The binder covers a mostly helical stretch near the C-terminus of a lipopolysaccharide core biosynthesis glycosyltransferase from Pseudomonadota. Aromatic and aliphatic side chains make up much of this surface, with several arginines toward one end. The binder is a 92-residue miniprotein of helices and strands. All the structures here are computational predictions, and every outcome is calculated from the modelled interface rather than measured.

Target sequence: MKLSVIIIAKNEAAHILGCLESVAFADEFIVVDSGSTDNTVALARDFGAQVHVTPDWPGFGPQKNRALDLATGDWVLSIDADERVTPELALEIQAVLAAPQADAYEIARLSDFCGRLIRHSGWWPDYVLRLFKRGTARFTDAAVHERVVPERPPLRLKGHFLHYPYPDLAALINKVNRYSSDAAAMMHARGKRATVFSALGHGFWTFVRIYLIRRGFLDGRHGLVLAVTAAAGSFFRYAKLCFLSDSRK

Starting binder, the first parent sequence: DEDYTVIPSDDFAKSILMAAFLMDLGDDLKHYRKILALYKKYEEAKAAGDKKGSAKLVKQMLDAYLAAFGDDEEEEYEFYFKDDLVYIKEKR

Computed backbone of the complex, before any changes:
């Protein structure tokens, strides 16, 4: 069984080599780059990956499908440039390829935040479908929140990816700002309404959910920051909705 | 068992009450007052040592909150109320 690894990347020089080294057991490495201005392309090529640079960005799903269409292996592992396969997961993947029990497998992501692996706070476990028999699945055409749609139910692996989604707190806050704007716009289009007070209520409840219900307190000071950040995201989502729905007639 | 988050009922009840106050503050506070009345009965039941009654009242507070203000996120959880504790687990 031959394994193709597919990666999409842009400006991932800090992570791309570690990602590729973690999957060095694979037979083929395909990187589709969407116009990196740092050393991403050079590092990937020096590793021995087949790098394809595309100046356009059609969205996450379509870009991942470009990489998928270049794959020639019997199986495909989709991995993000900011992710790593652990040694334990590498052994598990190789065992699956020797004796497959399904056409697709989900793998959990264990994410880093400011130097701490976050095992609570609603971040873990985070299962994503990333290992599949070539020809049995494709990524959805969604511009964001892309996913693989398998023909048969997937199985779950016990191992996990390491994931480095945010270089710092500012990056997390910026993503929260973008996502709260998108969510507010979507809710507004559906006719939803809010007040500043209901935004406070949603924010407070989100803090309770992340910090207490999702056991964020077990993530130490990082968990507190994550819970406050999530609460702020919820508050801003509904506050933005409030001002979108506000009529001055 | 091992999947449950366990929270003191008093902390959970106070969290519901605060959330209800904030949610209803921009309105006539009708739902908040209903939940506050349940909270006062909960405090009386707790002071009387009525563990079954106090657990039932915290459940009633949550049910009233979800009926008034709930969204799809709360459907992801199961709640079990016993004595002075709330046991919470994700359905998925």
């Amino acid at each position: 069984m031959k394994l193709s690894v597919i990666i999409i990347a842009k400006n991932e020089a800090a992570h791309i080599l570690g990602c590729l080294e973690s999957v060095a057991f694979a037979d083929e490495f395909i990187v589709v780059d969407s116009g990196s201005t740092d050393n991403t392309v050079a590092l990937a090529r020096d590793f021995g990956a087949q790098v394809h640079v595309t100046p356009d960005w059609p969205g996450f799903g379509p870009q991942k499908n470009r990489a998928l269409d270049l794959a020639t292996g019997d199986w495909v592992l989709s991995i993000d440039a900011d992710e790593r396969v652990t040694p334990e997961l590498a052994l598990e993947i190789q065992a699956v390829l020797a004796a497959p029990q399904a056409d697709a497998y989900e793998i959990a992501r264990l994410s880093d935040f400011c130097g701490r692996l976050i095992r609570h706070s609603g971040w873990w476990p985070d299962y994503v479908l990333r290992l599949f028999k070539r020809g049995t699945a494709r990524f959805t055409d969604a511009a964001v929140h892309e996913r693989v749609v398998p023909e048969r139910p997937p199985l779950r692996l016990k191992g996990h990816f390491l994931h480095y989604p945010y270089p710092d707190l500012a990056a997390l806050i910026n993503k929260v700002n973008r996502y709260s704007s998108d969510a507010a716009a979507m809710m507004h289009a559906r006719g939803k309404r809010a007040t500043v007070f209901s935004a406070l209520g949603h924010g407070f409840w989100t803090f309770v959910r992340i910090y207490l219900i999702r056991r964020g307190f077990l993530d130490g000071r990082h968990g507190l920051v994550l819970a406050v950040t999530a609460a702020a995201g919820s508050f801003f989502r509904y506050a933005k909705l409030c001002f979108l729905s506000d009529s001055r007639k | 068992d091992e999947d449950y988050t366990v929270i003191p009922s008093d902390d959970f009840a106070k969290s519901i009450l605060m959330a209800a106050f904030l949610m209803d503050l921009g309105d006539d506070l009708k739902h908040y007052r209903k939940i506050l009345a349940l909270y006062k009965k909960y405090e009386e039941a707790k002071a009387a040592g009525d563990k079954k009654g106090s657990a039932k009242l915290v459940k009633q507070m949550l049910d009233a909150y979800l009926a008034a203000f709930g969204d799809d996120e709360e459907e992801e959880y199961e709640f079990y109320f016993k004595d002075d504790l709330v046991y919470i687990k994700e359905k998925r």

## Design 1: D71L

With D71L, the binder is predicted to bind worse. Its loop residue Asp71 only grazes the target's His202 and Tyr238, and the leucine cannot be placed reliably, so the contacts do not explain the loss. Asp71 stays.

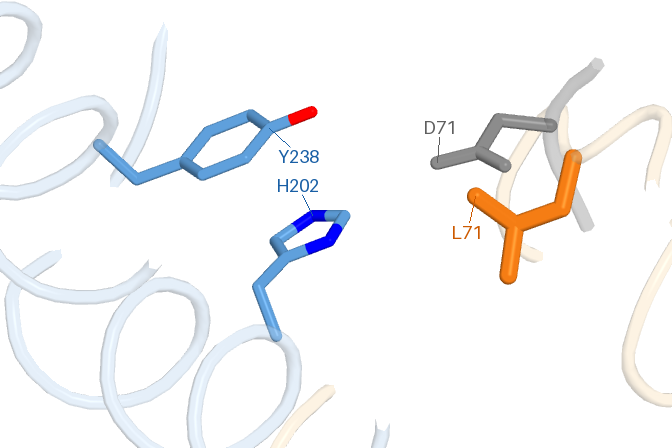
D71L near target His202 and Tyr238, with the old side chain in gray, the new one in orange and target residues in blue. Only one of the repeated predictions is pictured each time, with dashes for its possible hydrogen bonds; a bond that most other predictions lack is treated as absent in the text.

## Design 2: M23H

M23H, in the binder's first helix, is predicted to bind better. Histidine lies against the same target residues as methionine: Ser198, Gly201 and His202. A compact polar ring may suit this partly polar patch. Elsewhere, binder Asp71 settles against His202, while binder Leu22 leaves Gly201 and Tyr77 loses its hydrogen bond to target Arg214. This becomes the parent sequence.

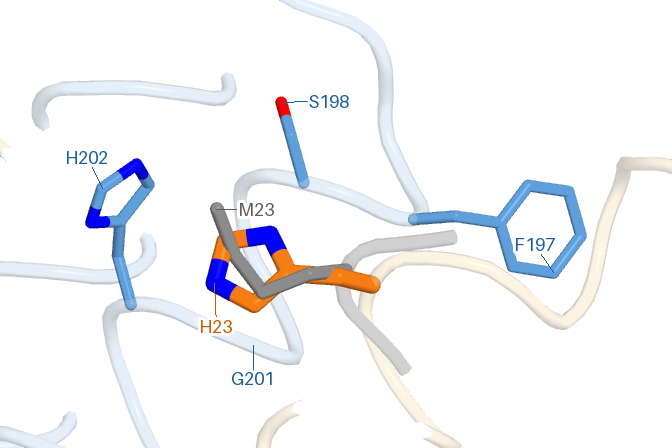
M23H with target Phe197, Ser198, Gly201 and His202.

## Design 3: H23I

The H23I design is predicted to bind far worse. Where histidine rests on target Ser198, Gly201 and His202, isoleucine has no well-defined position. Unlike histidine and methionine, it branches next to the backbone and may fit poorly so near the target helix. His23 is kept.

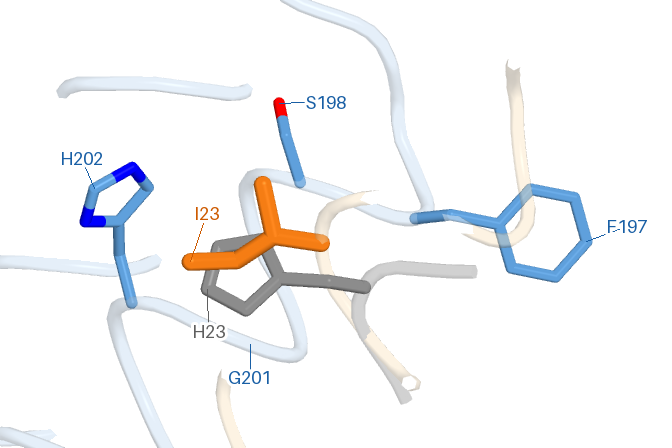
H23I beside target Phe197, Ser198, Gly201 and His202.

## Design 4: E74I

E74I, in the binder's fourth helix, worsens predicted binding. Glutamate both touches target Trp205 and hydrogen-bonds to it, whereas isoleucine only touches it. The missing bond is a plausible cause, although binder Ile7 and Asp71 also lose contacts. The substitution is dropped.

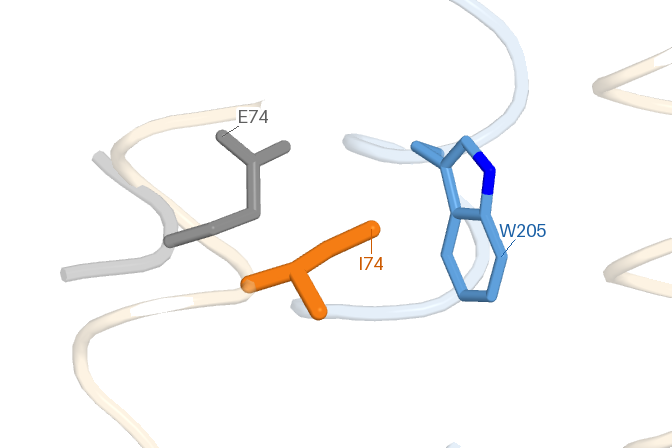
E74I next to target Trp205.

## Design 5: E74D

E74D is predicted to bind better. Aspartate gives up the packing against target Trp205 but keeps the hydrogen bond and adds a salt bridge to target Arg209, so the shorter acid seems well placed to serve both. Binder Ala19 and Leu62 also come into contact with Trp205. Asp74 joins the parent sequence.

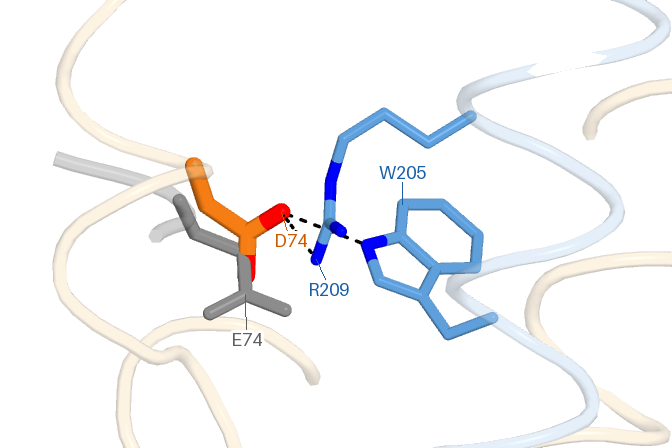
E74D with target Trp205 and Arg209.

## Design 6: G26I

Predicted binding is far worse with G26I. The binder's loop glycine just brushes target Phe197, and the isoleucine's placement is uncertain. The loop may need glycine's flexibility or small size, but the contacts cannot settle this. Gly26 remains.

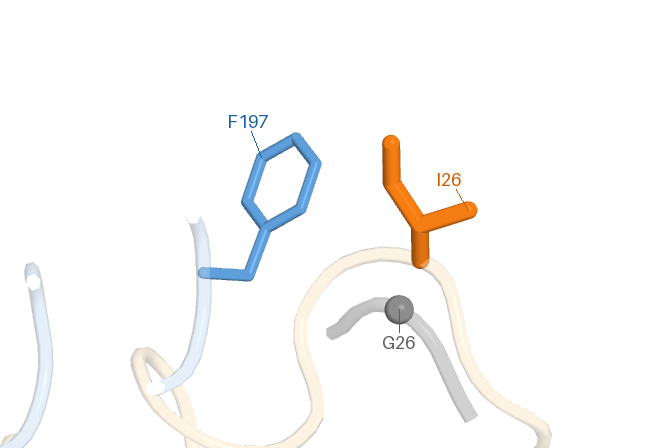
G26I near target Phe197.

## Design 7: L62P

L62P, in the binder's third helix, leaves predicted binding about the same. Leucine touches target Trp205, while proline makes no consistent contact. Proline usually strains a helix, but new contacts, including binder Tyr77 against Trp205, may offset any cost. The parent sequence is unchanged.

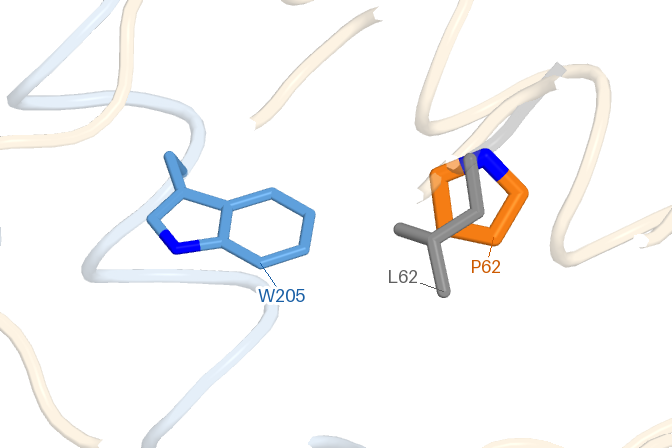
L62P and target Trp205.

## Design 8: L62F

The L62F design is predicted to bind about as well as the parent sequence. Phenylalanine meets target Trp205 just as leucine does. Taken with the proline result, this suggests that position 62 contributes little, and leucine stays.

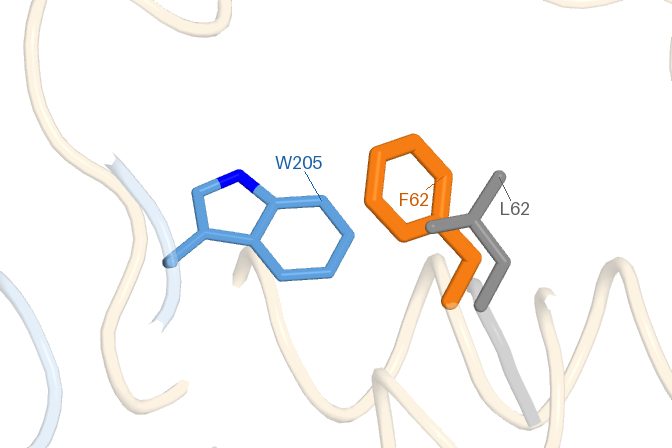
L62F beside target Trp205.

## Design 9: S15A

S15A, in the binder's first helix, makes little difference to predicted binding. Both small side chains sit against target Val208, so the serine hydroxyl appears dispensable. The substitution is not carried forward.

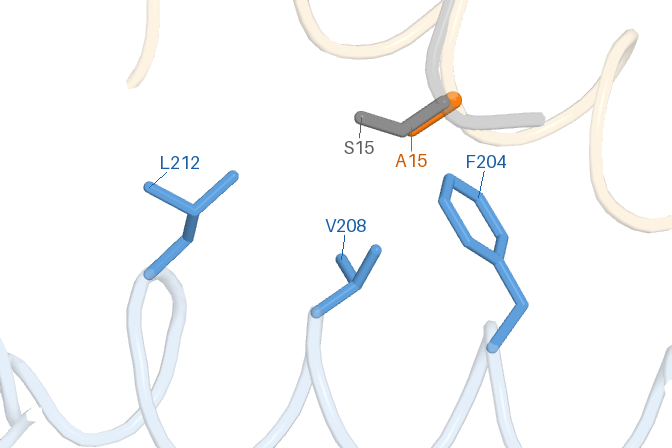
S15A with target Phe204, Val208 and Leu212.

## Design 10: T5W

With T5W in its first strand, the binder is predicted to bind worse. Threonine contacts target Ile213 and Arg215, hydrogen-bonding to the Ile213 backbone and to the arginine. Tryptophan instead leans on target Arg214, and the backbone of binder Tyr4 loses its own bond to Arg215. Bulk apparently cannot replace this polar network, and Thr5 is retained.

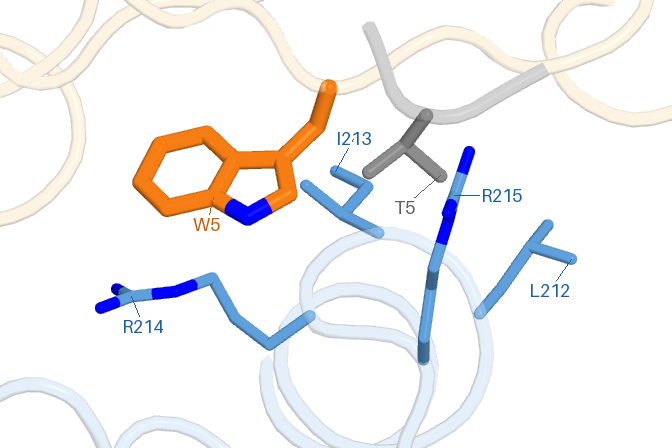
T5W alongside target Leu212, Ile213, Arg214 and Arg215.

## Design 11: L22R

L22R, in the binder's first helix, is predicted to bind far worse. Arginine reaches the same target residues as leucine, Leu200 and Phe204, so the likely cost is placing a charge against a hydrophobic patch. Leu22 stays.

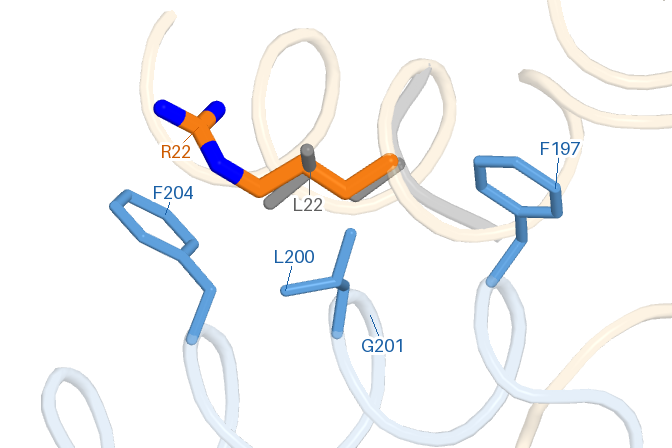
L22R with target Phe197, Leu200, Gly201 and Phe204.

## Design 12: I88V and E90I

Together, I88V and E90I in the binder's third strand improve predicted binding. Valine preserves the contact with target Ile213, while Ile90 lies against target Arg214 in place of the glutamate's salt bridge. Binder Glu76 now pairs with Arg214, and binder Phe79 reaches Ile213. The gain may come from adding packing while keeping a charge partner for the arginine, though neither substitution can be credited alone. Both enter the parent sequence.

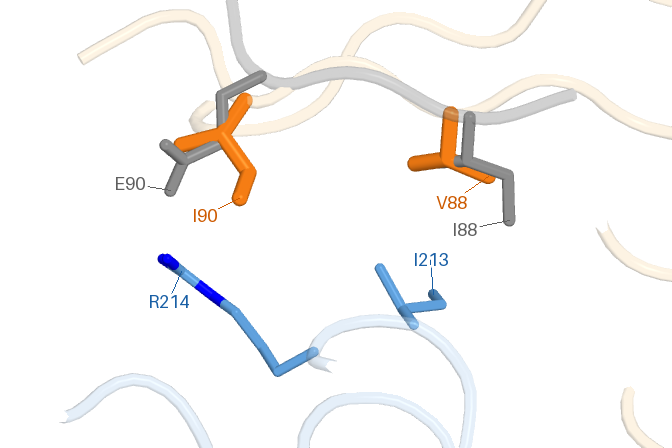
I88V and E90I with target Ile213 and Arg214.

## Design 13: I7L

Predicted binding is essentially unchanged by I7L, in the binder's first strand. Isoleucine touches target Leu212 and Ile213, and leucine only Leu212. Binder Thr5 loses its hydrogen bond to target Arg215 as binder Asp71 gains one to target His202, perhaps balancing the changes. Ile7 is kept.

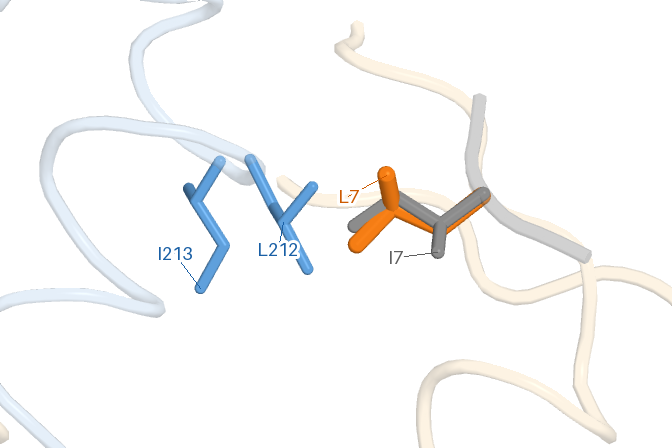
I7L next to target Leu212 and Ile213.

## Design 14: L22H

The L22H design is predicted to bind worse. Histidine keeps leucine's contact with target Leu200 but loses Phe204. As with arginine, a more polar side chain seems ill suited to this greasy patch, and the parent sequence stands.

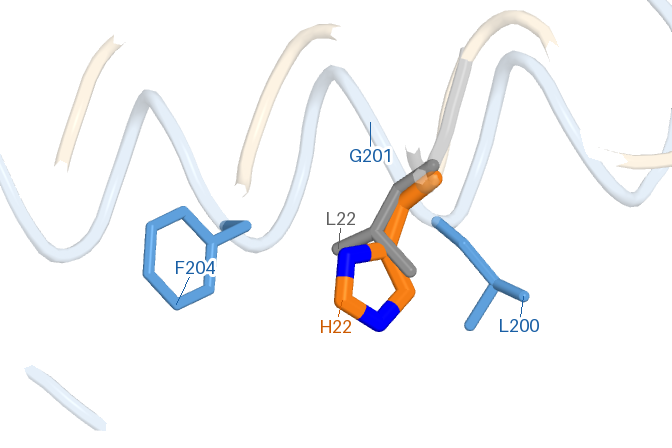
L22H beside target Leu200, Gly201 and Phe204.

## Design 15: L22A and Y77L

Combining L22A with Y77L gives worse predicted binding. Alanine still touches target Leu200 but falls short of Phe204. In the binder's second strand, Leu77 keeps tyrosine's contacts with target Arg209 and Ile213 but neither touches nor hydrogen-bonds to Arg214. Either loss could be responsible, and neither substitution is kept.

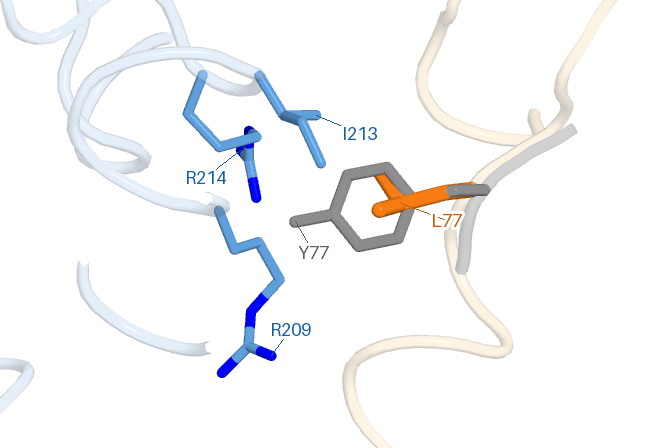
Y77L with target Arg209, Ile213 and Arg214.

## Design 16: Y65W and E73W

With Y65W and E73W, in its third and fourth helices, the binder is predicted to bind far worse. Position 65 still meets target Trp205. Trp73 touches target Arg209 but lacks the glutamate's salt bridges to Arg209 and Arg237, although binder Asp71 picks up Arg237. Binder Ala19 and His23 lose contacts too. Lost charge pairing and added bulk may both matter, but the substitutions cannot be separated, and both are dropped.

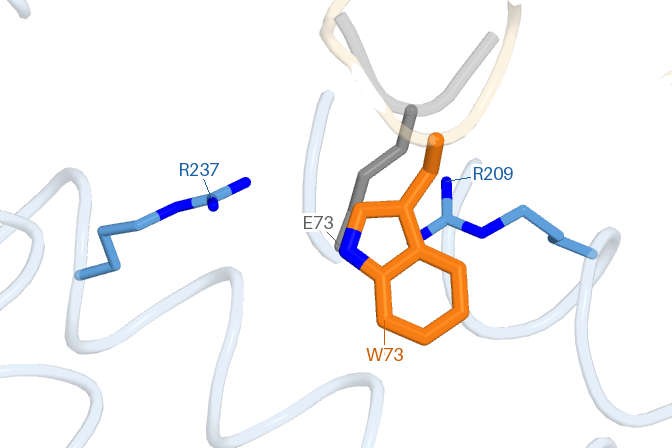
E73W near target Arg209 and Arg237.

## The best design and what the target wants

Design 12 ranks highest in the series. It carries M23H, E74D, I88V and E90I, and is predicted to bind far better than the starting binder, with a confidently modelled interface.

Final sequence: DEDYTVIPSDDFAKSILMAAFLHDLGDDLKHYRKILALYKKYEEAKAAGDKKGSAKLVKQMLDAYLAAFGDDEDEEYEFYFKDDLVYVKIKR

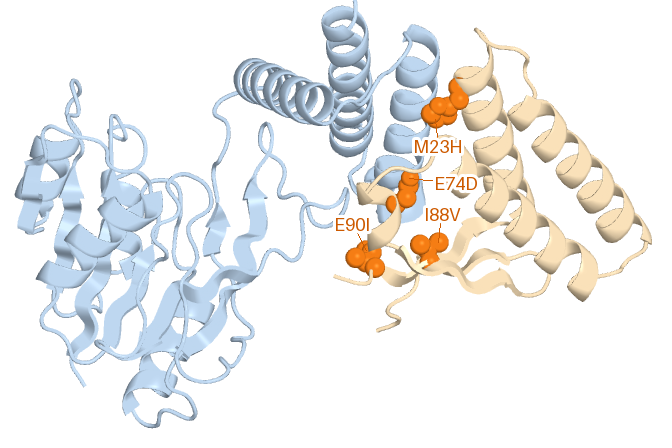
The final complex, with the target in pale blue, the binder in pale orange and the side chains that differ from the start as orange spheres.

Along the binder's first helix, the predictions favor a hydrophobic leucine at position 22, covering target Leu200 and Phe204, and histidine at 23, against target Ser198, Gly201 and His202. Facing target Trp205, Arg209 and Arg237, they favor an acidic group of binder residues: Asp74, Asp71 and probably Glu73, which is changed only as part of a pair.

Around target Ile213 to Arg215, they favor a small hydrogen-bonding threonine at binder position 5 and the combination of Val88 and Ile90, with Tyr77 a possible contributor. Binder positions 7, 15 and 62 tolerate the substitutions tried. The predictions argue against charged or polar side chains at 22, isoleucine at 23 or in place of Gly26, a bulky ring at 5, and hydrophobic replacements for the acids at 71 and 74.